# Mutating an antibody Fv against a DUF6922 domain-containing protein

The target, a DUF6922 domain-containing protein from the Parcubacteria group: MQKLPQIFKSILWAHDFDKCDPEKMKKTIIIQALSYGTLDHWNWIRSFYGDAEITNILSSVPMTEIRSKTRALIETIFNFNDWNYAPRGSK

The starting Fv (numbered sequentially along each chain, with H: for heavy, L: for light and no prefix for target residues): VH: DVQLQESGPSLVKPSQTLSLTCSVTGDSITNSMWSWIRKFPGNRLEYMGYVLINGNTVYNPSLKSRISITRDTSKNQYYLDLNSVTTEDTATYYCANGGPRYWGQGTLVTVSA VL: DIVLTQSPATLSVTPGNSVSLSCRASQSVYQSLHWYQQKSHESPRLLIKFIDTLESGIPSRFSGSGSGTDFTLSINSVETEDFGMYFCQQGKTLQLTFGGGTKLEIK

This is the structural model for those sequences.
């Protein structure tokens, strides 16, 4: 049973933090961390979910879900440059 | 409830291309990542590669020159092509969903002259 | 890439006794270490995810522990349906890898 570190409370302000389940809320947690988090948030999601799952989540969302100022760093750290400007299901 | 089923030949000759199909029911293949994994006769498992939600692929470097994973979202199927097979490619081939959580039944492919 | 070394290769046990299976990673995989069971003539199934979280429907006699590079799967009071192969798998890197497996067999 794994709980989110308290540092996530400030970036999950729209949720009841004590009820946040890292498995059920994986996509929200990753997107919020990558857009609004500190390096500590980034380190935690990489340690917990792994780069493969983070990359898969990035490939599932429109580019605009990620703040533009963090996209370059994401590209470098995750070796990800295939941003999705369209809804899921692109072939 | 997601179900996966492999189909394709059980016997392939050396130097030919091994081609397998995974048919998925219970979810759209655009909603997850999908893998090909094989188990060798000595019980060793190998991740061969996977396709991401956006359709891009990640391949095991040891196979990168020979492997292709594609999908057809209209048929809800994804495919494995492994070129230039040898007897060392004899294995049970699985398709799998996620990291993986759901597995197909597996199909034994023998590479023999 | 990350190499996962499982030991022992084969473990013989009398039903009712408890066992521990080892998985060692060549570099830290943090929390991204998962365990699978494969019985004869079946597909693998996920037992434990993220080191210590049981997958839904898995009996509580299974547990996981460890950190960083050293991980353990424990089976408390082994039952006859538990015999088969056990694999660890890391999800930390893009190149996903499995351990070599441990065969759990009846003594």
């Amino acid at each position: 049973m794994q709980k989110l570190p308290q540092i996530f409370k400030s970036i999950l302000w729209a949720h009841d933090f004590d009820k946040c389940d890292p498995e059920k809320m994986k996509k929200t947690i990753i997107i919020q961390a990558l857009s609004y988090g500190t390096l500590d948030h980034w380190n935690w999601i990489r340690s917990f979910y792994g780069d493969a799952e983070i990359t898969n989540i990035l490939s599932s969302v429109p580019m605009t879900e990620i703040r533009s100022k963090t996209r370059a760093l994401i590209e470098t750290i995750f070796n990800f440059n295939d941003w999705n400007y369209a809804p899921r299901g692109s072939k | 409830d997601v179900q996966l089923q492999e189909s394709g030949p059980s016997l392939v000759k050396p130097s030919q291309t091994l081609s397998l199909t995974c048919s998925v029911t219970g979810d759209s293949i655009t909603n997850s990542m999908w893998s090909w994994i094989r188990k060798f006769p000595g019980n060793r498992l190998e991740y061969m590669g996977y396709v991401l939600i956006n359709g891009n692929t990640v391949y095991n470097p040891s196979l990168k020159s020979r492997i292709s994973i594609t999908r057809d979202t209209s048929k809800n199927q994804y495919y494995l092509d492994l070129n230039s097979v040898t007897t060392e490619d004899t294995a049970t081939y699985y398709c799998a969903n996620g990291g993986p959580r759901y597995w197909g039944q597996g199909t034994l492919v023998t590479v023999s002259a | 890439d990350i190499v996962l070394t499982q030991s022992p290769a084969t473990l013989s046990v009398t039903p009712g006794n408890s066992v521990s299976l080892s998985c060692r990673a060549s570099q830290s995989v943090y929390q991204s270490l998962h365990w699978y069971q494969q019985k004869s003539h079946e597909s693998p199934r996920l037992l434990i995810k993220f080191i210590d979280t049981l997958e839904s429907g898995i009996p509580s006699r299974f547990s996981g522990s460890g950190s960083g590079t050293d991980f353990t799967l424990s089976i408390n009071s082994v039952e006859t349906e538990d015999f088969g192969m056990y694999f660890c798998q890391q999800g930390k890197t893009l190149q996903l890898t499995f351990g070599g497996g441990t065969k759990l067999e009846i003594k």

Every structure and binding outcome described here was computed, and none was measured.

## Round 1

H:I53Q/L:Q31Y was predicted to bind worse than the starting design, which remained the parent sequence. H:Ile53 in CDR-H2 had rested against Asn56 and Ser60, with a backbone hydrogen bond to Asn56. L:Gln31 in CDR-L1 had touched Phe48 and bonded backbone to backbone with Ser47. The variant could not be placed reliably on the target, so contacts offered no explanation.

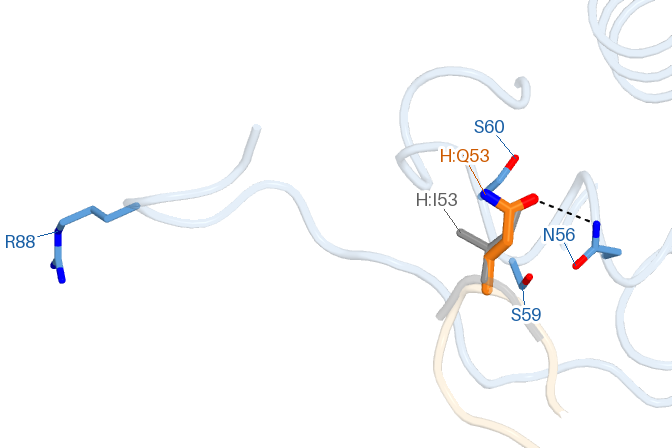
H:I53Q near Asn56, Ser59 and Ser60, with the old side chain gray, the new one orange and target residues blue. Throughout, dashed lines are the polar contacts of just the one model drawn; the text goes by what most predictions agree on, which may be fewer bonds.

## Round 2

L:Q31Y/L:L94F underperformed in silico and was dropped. The mutations put aromatic rings in place of L:Gln31, beside Phe48, and L:Leu94, a CDR-L3 residue lying against Thr55. No dependable binding mode emerged, and neither mutation could be singled out.

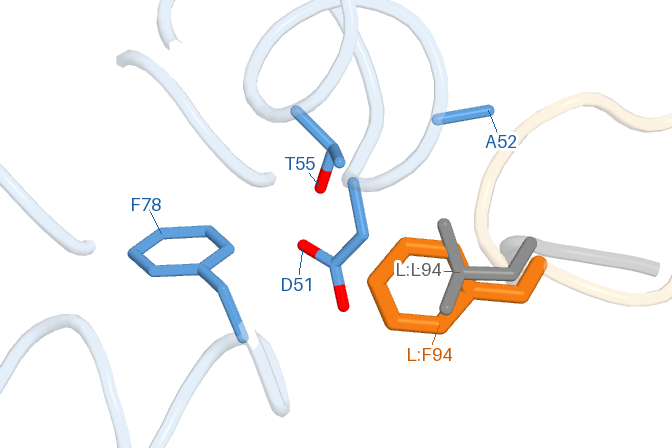
L:L94F with Asp51, Ala52, Thr55 and Phe78.

## Round 3

L:G91I/L:K92W was expected to hurt and was not kept. In CDR-L3, L:Gly91 had grazed the stretch from Tyr49 to Ala52. L:Lys92 had formed a salt bridge and a backbone hydrogen bond with Asp51, although it sat near the like-charged Arg46. The variant's placement was uncertain, perhaps because the bulky side chains crowded this close approach.

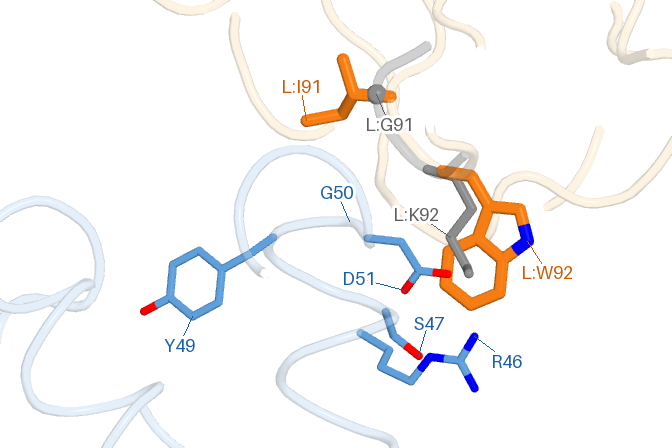
L:G91I/L:K92W laid onto the parent's pose, near Arg46, Tyr49, Gly50 and Asp51.

## Round 4

H:I53S/L:L96I was predicted to be harmful, so the parent sequence stood. Serine removed most of the side chain that had met Asn56 and Ser60, while isoleucine reshaped the CDR-L3 residue touching Ala52. Poorer packing was plausible, but the modelled complex was too uncertain to show it.

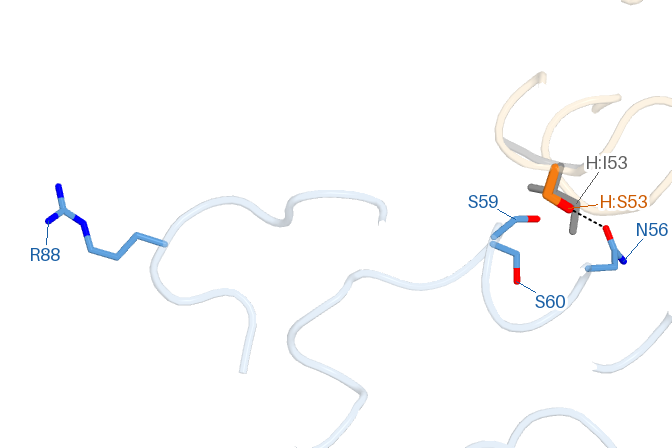
H:I53S beside Asn56, Ser59 and Ser60.

## Round 5

H:N54F/L:F50L was also predicted to bind worse and was discarded. H:Asn54 in CDR-H2 had contacted Ser59 and hydrogen-bonded to the Asp82 backbone, a bond that a phenylalanine side chain cannot make. L:Phe50 in CDR-L2 had lain against Glu23 and Phe48. With no trustworthy pose, the cost could not be divided between them.

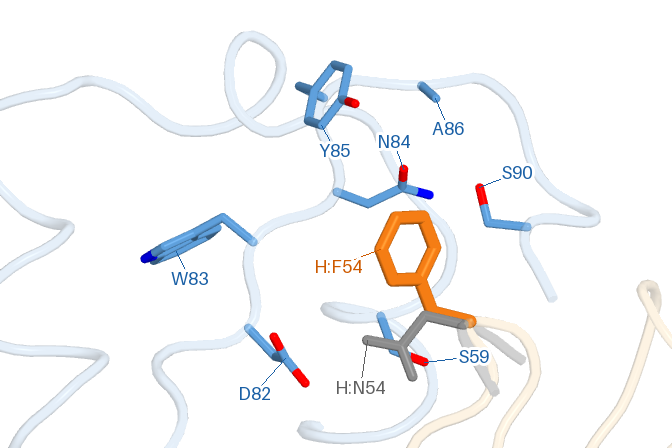
H:N54F laid onto the parent's pose, near Ser59, Asp82 and Trp83.

## Round 6

H:G99L/L:S32N outperformed the starting design in silico and became the parent sequence. In CDR-L1, L:Ser32 had hydrogen-bonded to the backbone of Phe48, and the longer L:Asn32 reached that of Tyr49 as well. An amide suits the exposed backbone at a helix end. H:99 in CDR-H3 made no lasting target contact as glycine or leucine, though an indirect contribution remained possible.

Elsewhere, H:Tyr50 met Ala52, and L:Phe50 gained packing and a backbone hydrogen bond with Gln2. The L:Gln31 bond to Ser47 and the L:Lys92 salt bridge were lost.

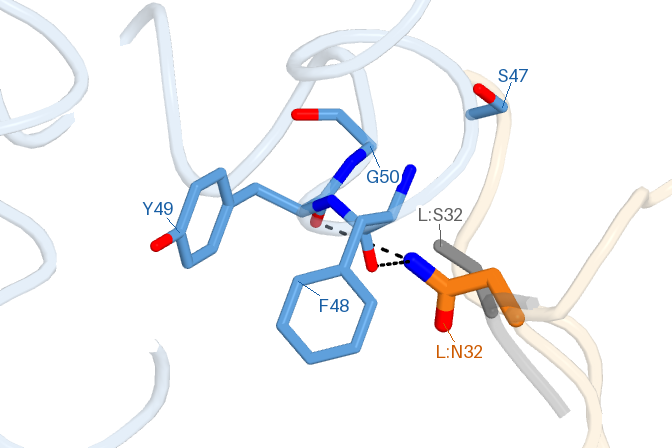
L:S32N with Ser47, Phe48, Tyr49 and Gly50.

## Round 7

L:L94F alone was predicted to bind better and was carried forward. In this parent, L:Leu94 touched only Asp51, whereas the ring spread across Asp51, Ala52, Thr55 and Phe78. The broader coverage apparently outweighed the loss of contacts from H:Leu52 to Ser59, H:Asn56 to Asp82 and L:Leu96 to Ala52. The same mutation had been part of the unsuccessful pair in round 2, with a different parent.

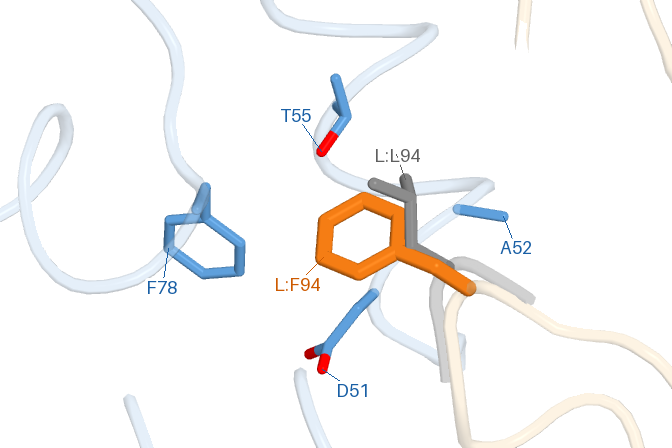
L:L94F among Asp51, Ala52, Thr55 and Phe78.

## Round 8

H:I53Q/L:K92I was expected to help, and both mutations joined the parent sequence. H:Gln53 kept isoleucine's contacts with Asn56 and Ser60 and added a hydrogen bond to Asn56. L:Ile92 retained the Ser47 contact and the backbone bond to Asp51 while removing a positive charge near Arg46. Either change could have driven the gain.

H:Arg101 also formed a salt bridge with Glu23, and L:Gln31 regained its bond to Ser47. L:Thr53 lost a hydrogen bond to Gln2, and L:Phe94 lost touch with Phe78.

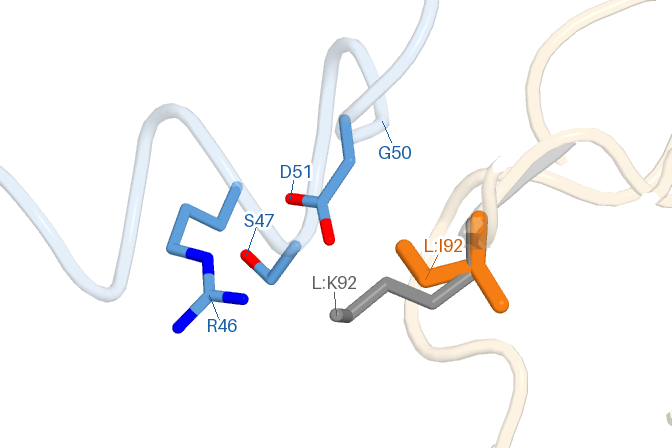
L:K92I beside Arg46, Ser47, Gly50 and Asp51.

## Round 9

L:N32L was predicted to bind far worse and was rejected. Leucine is close to asparagine in size but cannot make its side-chain hydrogen bonds to the Phe48 and Tyr49 backbone. The variant had no reliable pose, suggesting that this polar anchor mattered greatly.

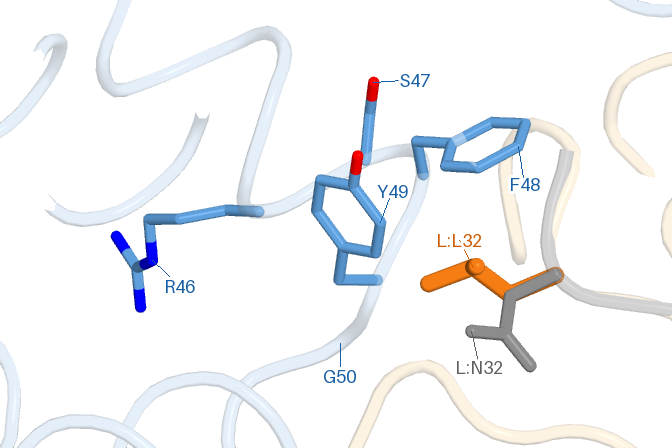
L:N32L laid onto the parent's pose, near Ser47, Phe48 and Tyr49.

## Round 10

H:N56R was predicted to be helpful and entered the parent sequence. At this CDR-H2 position, a hydrogen bond to Asp82 became a salt bridge, and H:Leu52 picked up contact with Thr55. A long, positively charged side chain seemed well matched to the acidic residue on the target's loop.

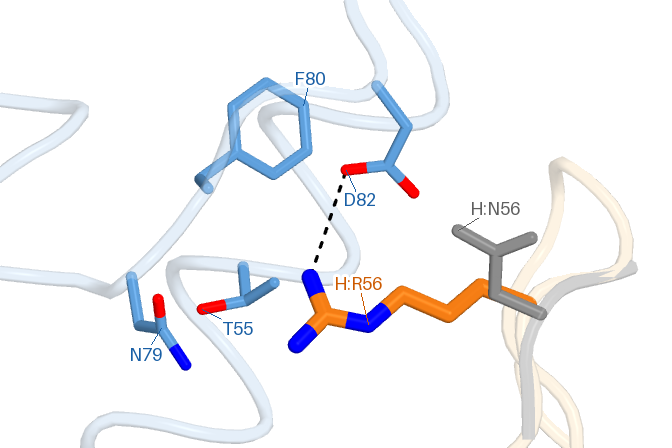
H:N56R with Thr55, Asn79, Phe80 and Asp82.

## Round 11

H:S32H was predicted to be harmless but no better, and was not adopted. Serine and histidine at this CDR-H1 position both only brushed the target's Asn56. L:Gln31 gained a hydrogen bond to Ser47, with no evident benefit.

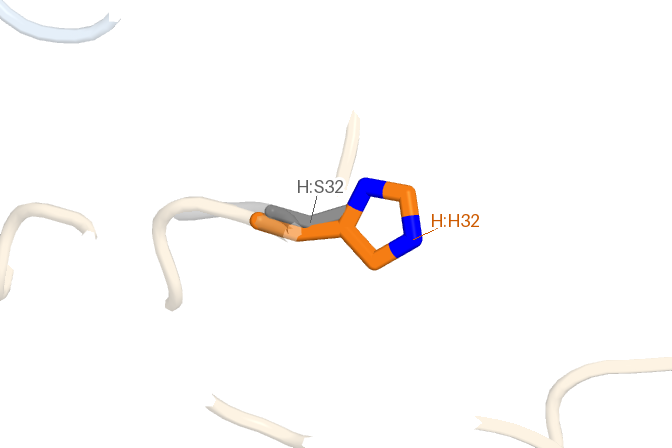
H:S32H, with no target residue close enough to be drawn.

## Round 12

H:L52F/L:I92L performed about the same in silico, leaving the parent sequence unchanged. In CDR-H2, H:Phe52 added Ala52 to leucine's contacts with Thr55 and Asn56. L:Leu92 reproduced isoleucine's contacts with Ser47 and Asp51, while L:Gln31 lost its backbone bond to Ser47. Both swaps appeared tolerated, although opposing effects might have cancelled.

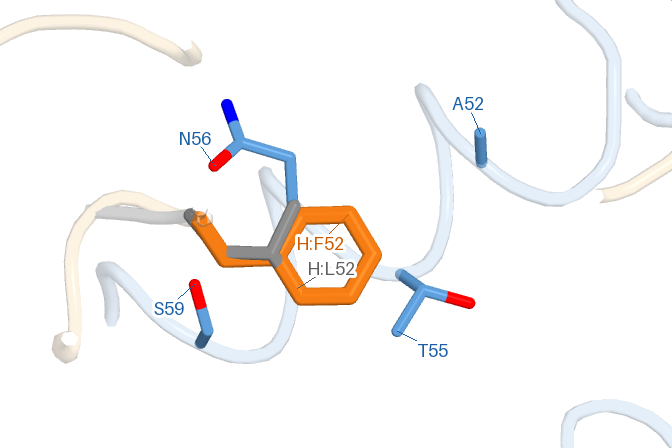
H:L52F against Ala52, Thr55, Asn56 and Ser59.

## Round 13

L:I92V underperformed in silico and was set aside. Valine kept the backbone bond to Asp51 but, being a carbon shorter, no longer reached Ser47. The L:Gln31 bond to Ser47 also disappeared, but that had happened without a net penalty in round 12, making the lost packing the likelier cause.

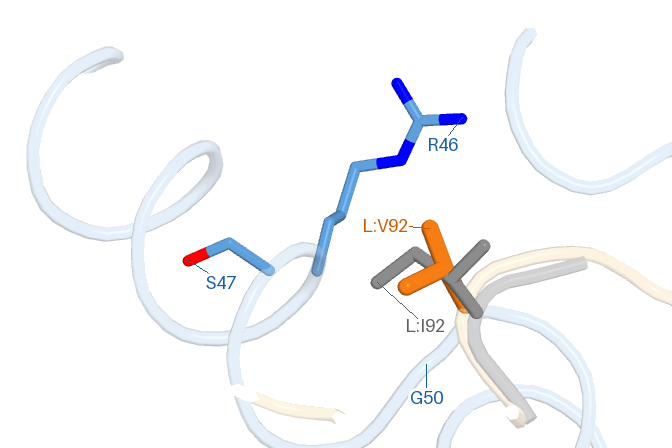
L:I92V near Arg46, Ser47 and Gly50.

## Round 14

L:I92D/L:F94N was expected to hurt badly and was not retained. Small polar side chains replaced the hydrophobic ones that had covered Ser47 and the patch formed by Asp51, Ala52 and Thr55. The model could not settle the variant on the target. Lost packing was a likely reason, possibly compounded by a new negative charge near Asp51.

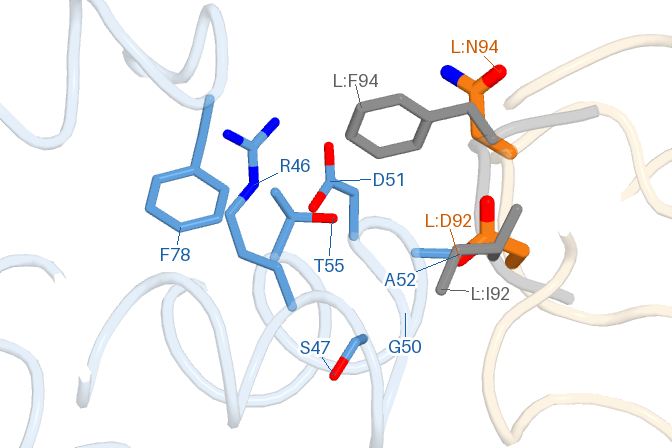
L:I92D/L:F94N with Arg46, Ser47, Asp51, Ala52 and Thr55.

## Round 15

H:R56G/L:F50W was predicted to bind far worse, and the parent sequence stayed. H:Gly56 gave up the Asp82 salt bridge and made no consistent contact in its place. L:Trp50 reached the same residues as phenylalanine: Gln2, Glu23 and Phe48.

H:Met33 gained contact with Ala52, but H:Leu52 left Thr55, L:Gln31 lost its bond to Ser47, and L:Asn32 lost its bond to Tyr49. The missing salt bridge was the obvious suspect, though the larger ring might also have disturbed the light chain's fit.

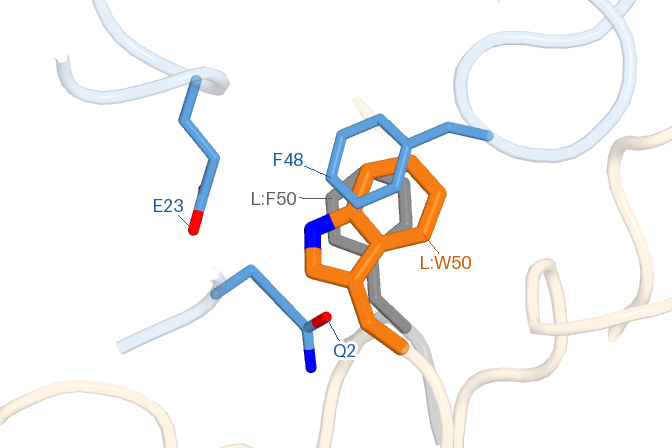
L:F50W beside Gln2, Glu23 and Phe48.

## Round 16

L:Q31Y/L:D52N outperformed the parent sequence in silico and replaced it. L:Tyr31 preserved the Ser47 backbone bond and extended its packing from Phe48 to Gln2 and Ser47, while L:Phe50 stopped packing against Gln2. In CDR-L2, L:Asn52 kept aspartate's hydrogen bond to Gln2 without the charge.

The ring's wider coverage could explain the gain, but neither mutation was tested alone. L:Q31Y had appeared in losing pairs in rounds 1 and 2, so its value may have depended on the surrounding sequence.

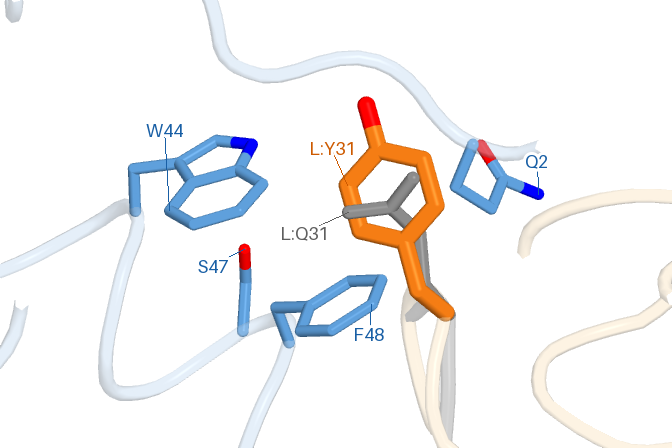
L:Q31Y with Gln2, Trp44, Ser47 and Phe48.

## Round 17

H:N54D was predicted to be harmful and was dropped. Aspartate still touched Ser59, but asparagine's hydrogen bond to Asp82 gave way to a close approach of like charges. H:Met33 also lost contact with the target's Asn56. Since the two side chains have nearly the same shape, repulsion and the lost bond were the probable causes.

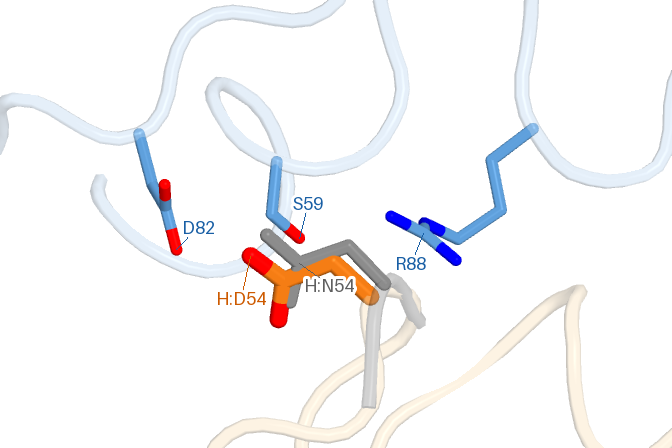
H:N54D near Ser59, Asp82 and Arg88.

## Round 18

H:R56T/L:G91S underperformed by a wide margin in silico and was not kept. In this parent, H:Arg56 formed the Asp82 salt bridge and also hydrogen-bonded to the Asn79 backbone. Threonine is short and uncharged, and serine added bulk where L:Gly91 skimmed Tyr49, Gly50 and Asp51. No credible pose was found, and either mutation could have been responsible.

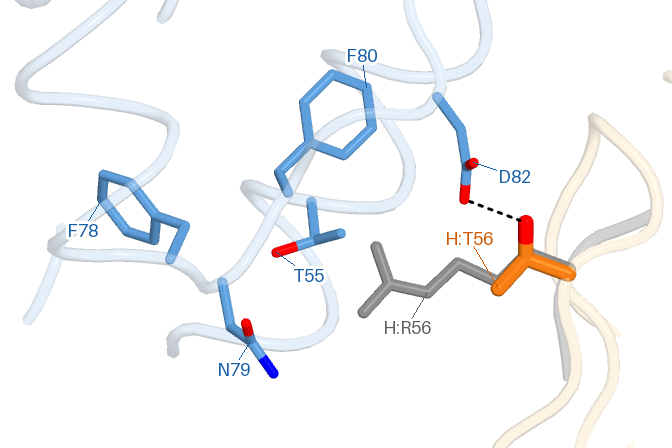
H:R56T with Thr55, Asn79, Phe80 and Asp82.

## The best design and what the target favored

The best design came from round 16 and carried H:I53Q/H:N56R/H:G99L and L:Q31Y/L:S32N/L:D52N/L:K92I/L:L94F. It had a confidently modelled interface and was predicted to bind far better than the starting design.

Its sequence: VH: DVQLQESGPSLVKPSQTLSLTCSVTGDSITNSMWSWIRKFPGNRLEYMGYVLQNGRTVYNPSLKSRISITRDTSKNQYYLDLNSVTTEDTATYYCANGLPRYWGQGTLVTVSA VL: DIVLTQSPATLSVTPGNSVSLSCRASQSVYYNLHWYQQKSHESPRLLIKFINTLESGIPSRFSGSGSGTDFTLSINSVETEDFGMYFCQQGITFQLTFGGGTKLEIK

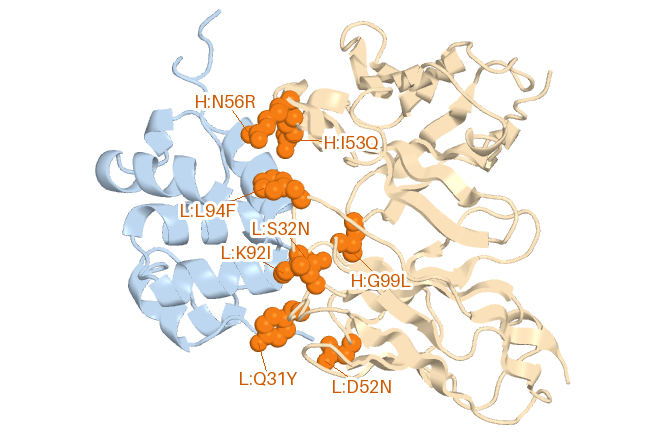
The whole final complex, with the target pale blue, the binder pale orange and side chains that differ from the start as orange spheres.

In the predictions, the light chain held the helix end around Ser47 to Tyr49 and the start of the next helix. The favored residues were a hydrogen-bonding amide at L:32, an aromatic ring at L:94 over Asp51, Ala52 and Thr55, and isoleucine or leucine at L:92, long enough to reach Ser47. The rings of L:Tyr31 and L:Phe50 covered Phe48, while L:Asn52 bonded to Gln2 and the framework residue L:Lys49 paired with Glu23.

On the heavy chain, the predictions favored arginine at H:56 and a neutral amide at H:54, both facing Asp82. H:Gln53 hydrogen-bonded to the target's Asn56, though its benefit was never isolated. H:32 and H:52 appeared to tolerate larger side chains without gain.

The clearest changes to avoid, by these predictions, were a hydrophobe at L:32, a negative charge at H:54 and a shortened side chain at L:92. Evidence from paired mutations also argued against replacing L:Gly91, trading H:Arg56 for a small residue, or making L:92 and L:94 small and polar.